# Editing a minibinder against a PemK/MazF family toxin

The target was a type II toxin-antitoxin system PemK/MazF family toxin.

Target sequence: MIRNGFYIIKDSFFSDMPDPYLKGNKKQNRPHYYCFEDSNYNGIYGMIPLSSRIDKYKKIVSKRTGKGRTCDIIHIVKLDDNHESAFLIQDMFPISEKYIEREYTIAGNHLRLTSEHAAKEIEQKARKVLGMLKRGIKFTPTQPDIQKIYERLQQDLPATHL

Starting binder: DDEESEEVISGLLSYLSKKQQKVIRKLIKALMKAKDSDEALKEIEKIAKFLAKNTSRSGAGYFGYFLYLNFDDDTSNVDRFMDLYDKYKQ

Co-folded model of the target and the binder:
Amino acid sequence: MIRNGFYIIKDSFFSDMPDPYLKGNKKQNRPHYYCFEDSNYNGIYGMIPLSSRIDKYKKIVSKRTGKGRTCDIIHIVKLDDNHESAFLIQDMFPISEKYIEREYTIAGNHLRLTSEHAAKEIEQKARKVLGMLKRGIKFTPTQPDIQKIYERLQQDLPATHL
Amino acid sequence: DDEESEEVISGLLSYLSKKQQKVIRKLIKALMKAKDSDEALKEIEKIAKFLAKNTSRSGAGYFGYFLYLNFDDDTSNVDRFMDLYDKYKQ
Repeated sequence: MIRNGFYIIKDSFFSDMPDPYLKGNKKQNRPHYYCFEDSNYNGIYGMIPLSSRIDKYKKIVSKRTGKGRTCDIIHIVKLDDNHESAFLIQDMFPISEKYIEREYTIAGNHLRLTSEHAAKEIEQKARKVLGMLKRGIKFTPTQPDIQKIYERLQQDLPATHL
Repeated sequence: DDEESEEVISGLLSYLSKKQQKVIRKLIKALMKAKDSDEALKEIEKIAKFLAKNTSRSGAGYFGYFLYLNFDDDTSNVDRFMDLYDKYKQ
């Protein structure tokens, strides 16, 4: 997988991980952002869902930045002329390559976040948020249980039989 | 702010009895009045011990986010709280 790229996730991921807070591919071709491979688990990747509901998430970000604080749980970036996307870092989850259906493409080209500055900021926030999620921190009442996802993904890795 | 912090505290309180809610409110009040990092850490440890005795890790996770929101550090207070919670949970 190529870092900072967008991918389409197989429907089987959402059926294998029956978490009420993991939203499935309700609309075909919903892209997810790949930010990094987990340093503790070879073959497990951090994925960030996107939202086009910019007005909602701008209010949350502005509340935090209006107090002189960074907003680690949401990052808003313009991907092209005047089009913004909200990276919902608070809702990030682990995935394995088994569940990646394909690269998300526009005009045959794999879509990537090309701003190195934005990609670095998102990665720094995502590593911080993932660390807290692994510790059991609750950022929202509707947060997926990433520990159960990690446990299920590890069952799919080649087992060492004892 | 106070509004977001109240939502997070409400989440924590839903894991606790009314008697336990009174105790945790007093402990959080003492934490918010701490004058330096040493005083704050002592109060964080008291809260970790209390929550380990009285709620699950899921309930404690709301207080971890309260710490993040109110102390704006690089997660060091969050990590320390969760370590203390896990220590006392054993």

All structures and binding outcomes described here were computed, and none was measured.

1. N70D with D74S was predicted to weaken binding, so the starting design remained the incumbent. Binder N70, in helix 4, had grazed target R69, while loop residue D74 had no steady contact. The mutant could not be placed reliably, and such sparse contacts did not explain why.

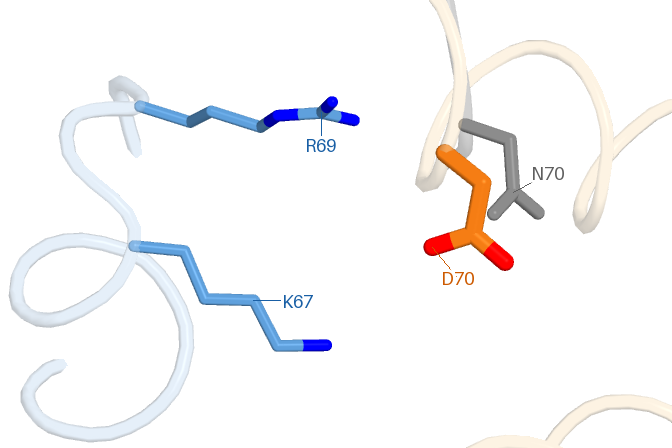
N70D with target K67 and R69, showing the old side chain in gray, the new in orange and target residues in blue. Only one of the repeated predictions is pictured each time, with dashes for its possible hydrogen bonds; some don't hold up in repeat predictions, and the text doesn't count them.

2. E4R with Y68P was predicted to weaken binding and was discarded. In helix 1, binder E4 had brushed target R64. In helix 4, Y68 had hydrogen-bonded to target D72 and packed against D72 and M132. No dependable pose emerged. Proline removes those side-chain contacts and tends to break helices, though arginine near R64 may also have hurt.

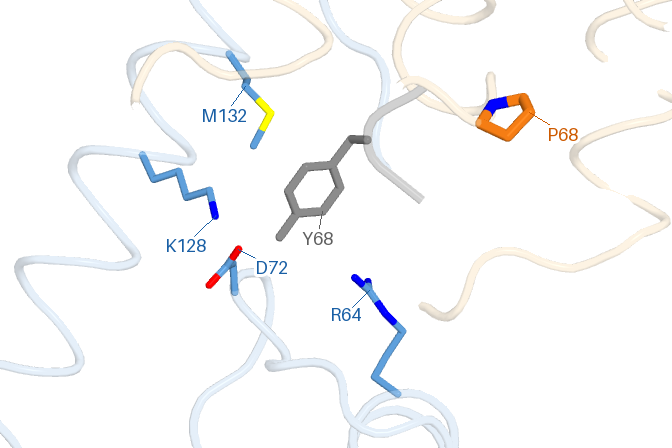
Y68P, laid onto the earlier design's pose, with target R64, D72, K128 and M132.

3. Y62E alone weakened predicted binding and was dropped. The binder's tyrosine, in helix 4, had rested against target K138, and the mutant's placement was uncertain. Glutamate might seem a natural partner for lysine, but a ring lying along the lysine's hydrocarbon stem may have mattered more.

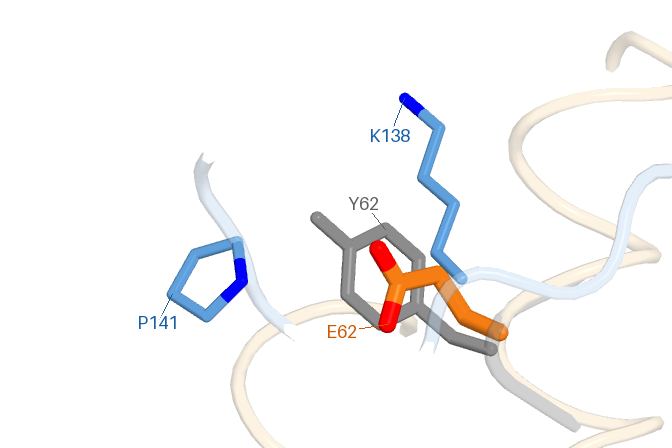
Y62E with target K138 and P141.

4. Y68I was predicted to weaken binding, leaving the incumbent in place. The mutant had no reliable pose. Isoleucine is hydrophobic but lacks tyrosine's reach and hydroxyl, suggesting that greasiness alone could not replace the binder's contacts with target D72 and M132.

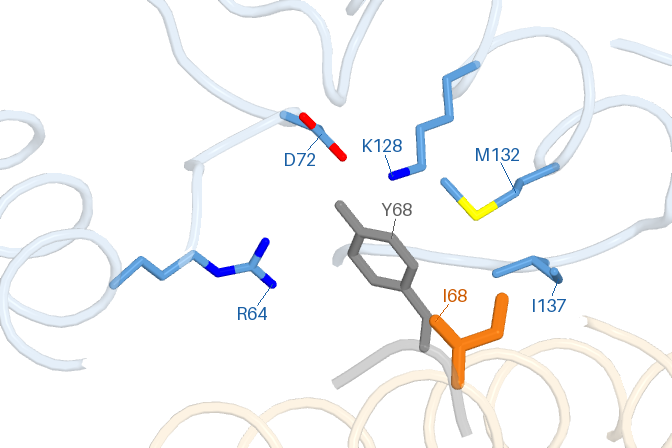
Y68I with target R64, D72, K128, M132 and I137.

5. D36T with Y62H was predicted to strengthen binding, and this mutant became the incumbent. Binder loop position 36 made no lasting target contact before or after. H62 packed against target K138 as tyrosine had, consistent with a preference for a ring there. The contacts did not account for the gain, and neither edit could be credited alone.

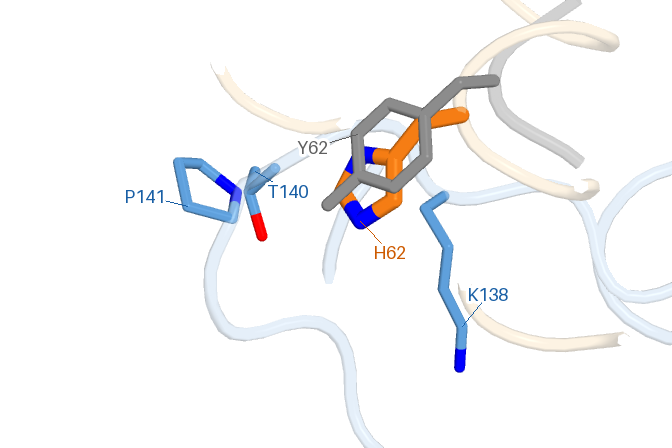
Y62H with target K138, T140 and P141.

6. G11N strengthened predicted binding and was carried forward. The glycine in binder helix 1 had made no steady contact, whereas asparagine just reached target P141. Binder Y68 also regained its packing against target D72. Replacing a flexible glycine may have steadied the helix while extending the interface.

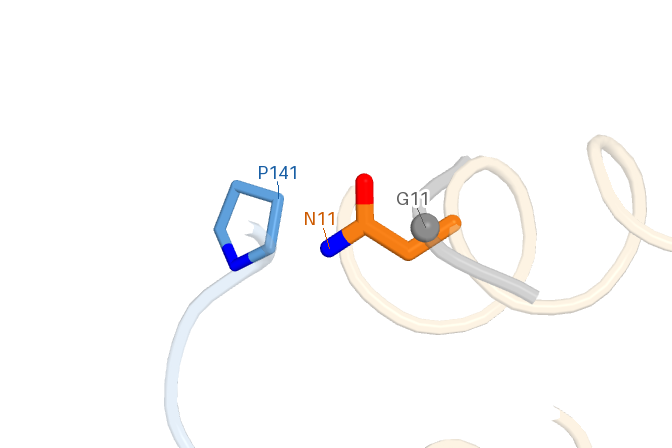
G11N with target P141.

7. R57Y with Y65W was predicted to weaken binding sharply and was rejected. Both sites lay in binder helix 4. R57 had hydrogen-bonded to the backbone of target R135, despite their like charges. Y65 had hydrogen-bonded to target R64 and packed against I137, K138 and F139. The mutant's pose was unresolved, perhaps through loss of the arginine's bond, crowding by tryptophan, or both.

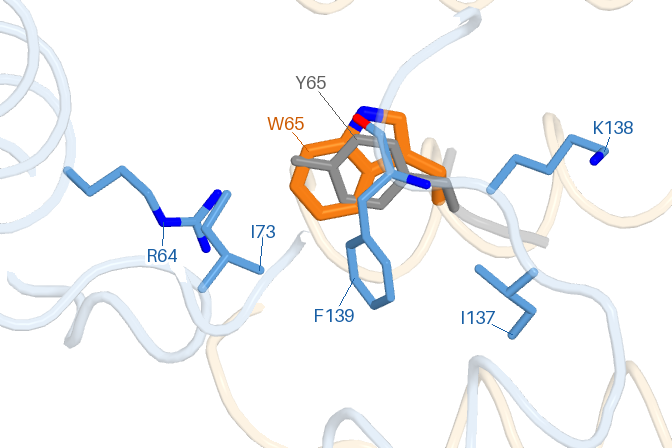
Y65W with target R64, I73, I137, K138 and F139.

8. N11T with D79R greatly weakened predicted binding and was not kept. Binder T11 packed more fully against target P141 than asparagine had. In helix 5, however, D79 had formed a salt bridge and a backbone hydrogen bond with target R135. R79 lost both and put a positive charge against that arginine. Repulsion was the likelier cause, although the edits were not separated.

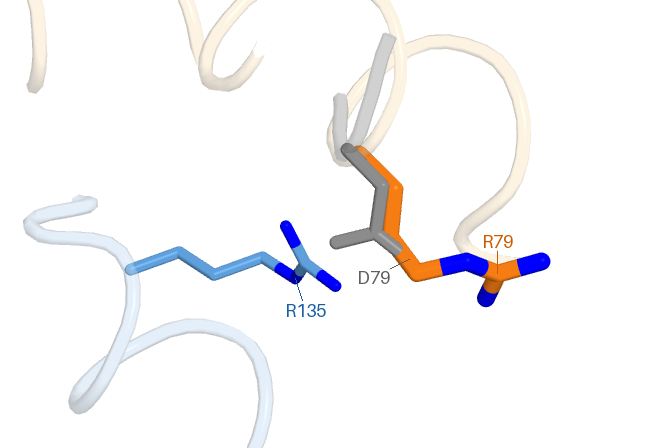
D79R with target R135.

9. L69K with V78I was predicted to weaken binding substantially, and the incumbent stood. Binder position 69, in helix 4, kept its backbone hydrogen bond to target R69, but the lysine brought positive charge close to target R64. In helix 5, I78 packed against target I137 as valine had. The charge clash was a plausible cause, though the extra bulk at 78 could have contributed.

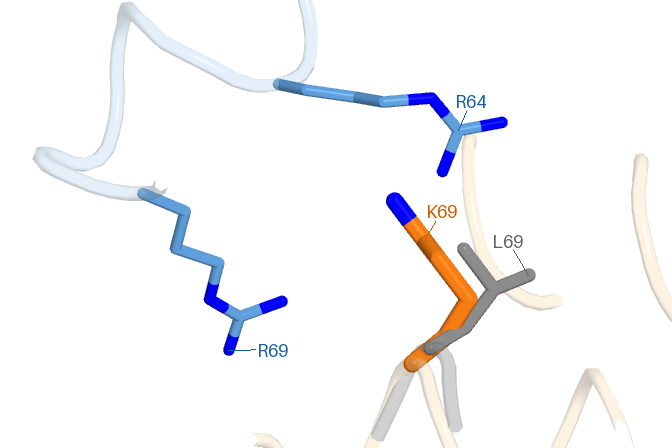
L69K with target R64 and R69.

10. Y65K with L69Q caused a large drop in predicted binding and was discarded. Binder Y65 had engaged target R64 and I137 through F139, and binder L69 had made a backbone hydrogen bond to target R69. The mutant could not be positioned with confidence. Lysine may have been repelled by target R64 and K138, while glutamine's share remained unknown.

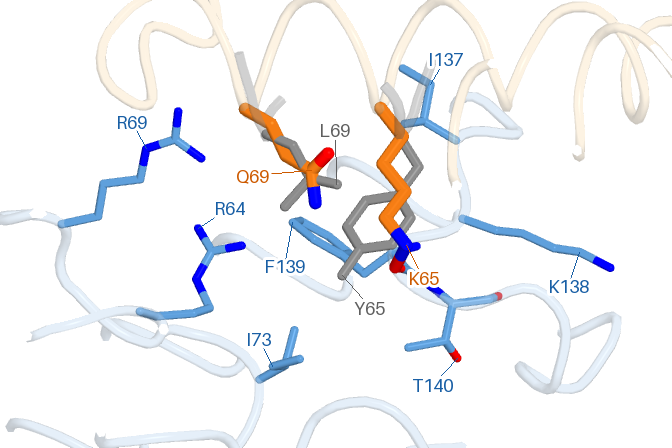
Y65K and L69Q with target R64, R69, I73, I137, K138, F139 and T140.

11. E3W with M82F left predicted binding about the same, so the incumbent stayed. In binder helix 1, W3 packed against target K63, which glutamate had only skimmed in the incumbent. In helix 5, F82 retained methionine's contacts with target R135 and I137 and added G136. Binder Y68 gained packing against target F139, but V78 lost its contact with I137. The larger side chains seemed to redistribute packing without net benefit.

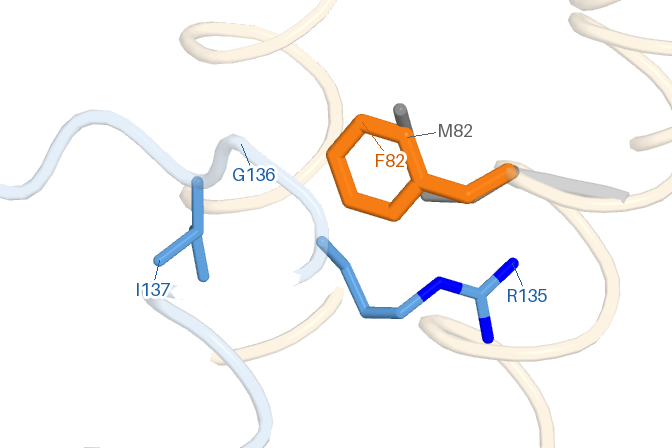
M82F with target R135, G136 and I137.

12. Y65G with N70V was predicted to strengthen binding and supplied the new incumbent. Binder G65 gave up tyrosine's hydrogen bond to target R64 and only grazed I137 and K138. V70 made a backbone hydrogen bond to target R69, where asparagine had lacked steady contact. Elsewhere, binder Y68 gained a backbone hydrogen bond to target R64 and packing against F139, and N11 settled against P141, while binder D73 lost a backbone hydrogen bond to target K128. Removing bulk at 65 may have let helix 4 seat differently, which would fit the earlier results with tryptophan and lysine, but neither edit was tested alone.

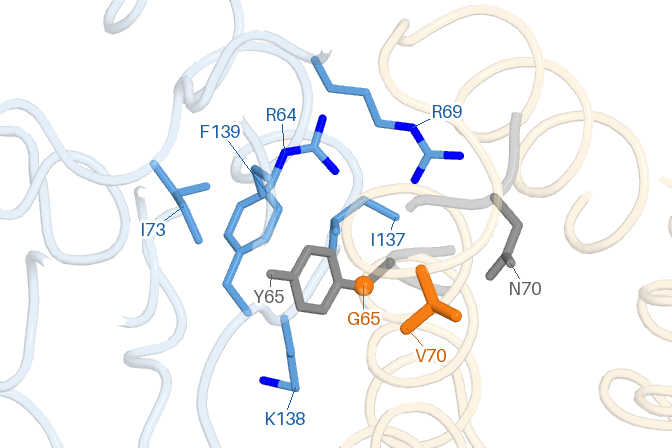
Y65G and N70V with target R64, R69, I73, I137, K138 and F139.

13. E4D with F71V was predicted to leave binding essentially unchanged and was not adopted. Binder E4 had lightly touched target K63 and K67, whereas D4 packed against K63 and formed a salt bridge with it. In helix 4, V71 made a backbone hydrogen bond to target R69, which phenylalanine had only brushed. These gains may have been offset as binder Y68 lost its backbone bond to target R64 and its packing against D72.

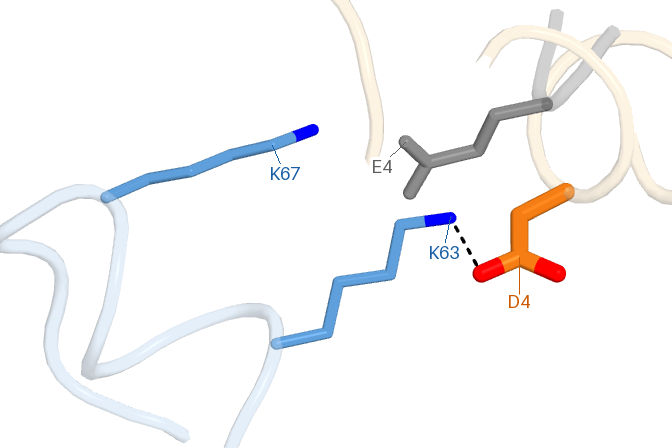
E4D with target K63 and K67.

14. F71V alone made little difference to predicted binding, and the incumbent held. Binder V71 again gained the backbone hydrogen bond to target R69, while Y68 again lost its bond to target R64. Comparison with the previous mutant suggested that E4D had added little, despite its salt bridge.

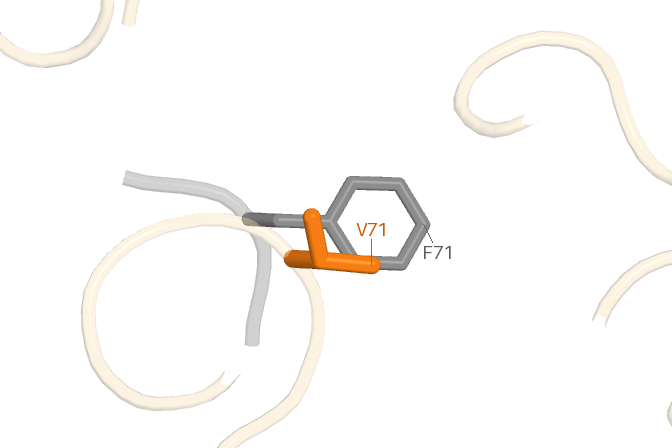
F71V, with no target residue close enough to be drawn.

15. G61W was predicted to weaken binding severely and was rejected. The glycine, in binder helix 4, had formed a backbone-to-backbone hydrogen bond with target K138. No trustworthy pose was found with tryptophan, probably because such a close approach left no room for a large side chain.

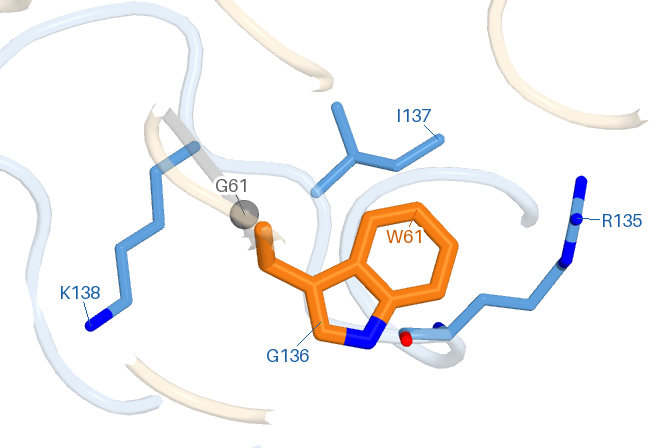
G61W with target R135, G136, I137 and K138.

16. Y68S greatly weakened predicted binding and was dropped. Binder Y68 had packed against target R64, D72, I73, M132 and F139, hydrogen-bonding to both side chain and backbone of D72 and, through a backbone bond, to R64. Serine only grazed R64, M132 and F139, and binder D73's restored bond to target K128 did not compensate. Together with the isoleucine and proline mutants, this suggested that the site needed both the ring and its far-reaching hydroxyl.

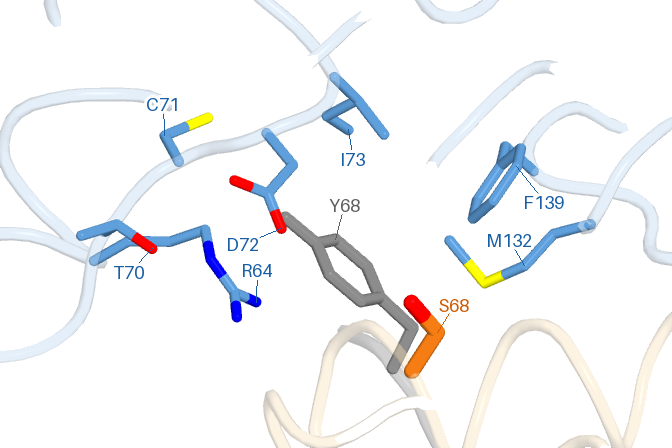
Y68S with target R64, T70, C71, D72, I73, M132 and F139.

The best design overall was mutant 12, carrying G11N, D36T, Y62H, Y65G and N70V. It was predicted to bind far more strongly than the start, with a confidently modelled interface.

Final binder: DDEESEEVISNLLSYLSKKQQKVIRKLIKALMKAKTSDEALKEIEKIAKFLAKNTSRSGAGHFGGFLYLVFDDDTSNVDRFMDLYDKYKQ

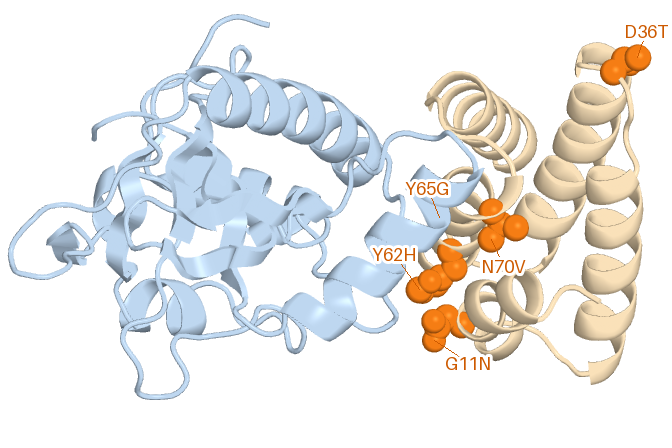
The whole final complex, with the target in pale blue, the binder in pale orange and side chains that differ from the start as orange spheres.

The predictions favored an interface carried by binder helices 4 and 5. Helix 4 did best with tyrosine at 68 against target D72, M132 and F139, glycine at 61 for the backbone approach to K138, and a ring such as histidine at 62. Glycine at 65 and valine at 70 were favored as a pair. Binder R57, L69 and V70 made hydrogen bonds involving backbone atoms with target R135, R64 and R69, respectively.

In helix 5, binder T75, V78 and M82 offered modest side chains to the patch around target M132 and I137, while acidic D79, D83 and D86 formed salt bridges with R135. At the edge, asparagine at binder position 11 was favored over glycine beside target P141.

The predictions argued against replacing binder Y68, adding bulk at 61 or putting glutamate at 62. Less directly, from paired edits, they also disfavored new positive charges at 65, 69 or 79, near the target's arginines and lysines.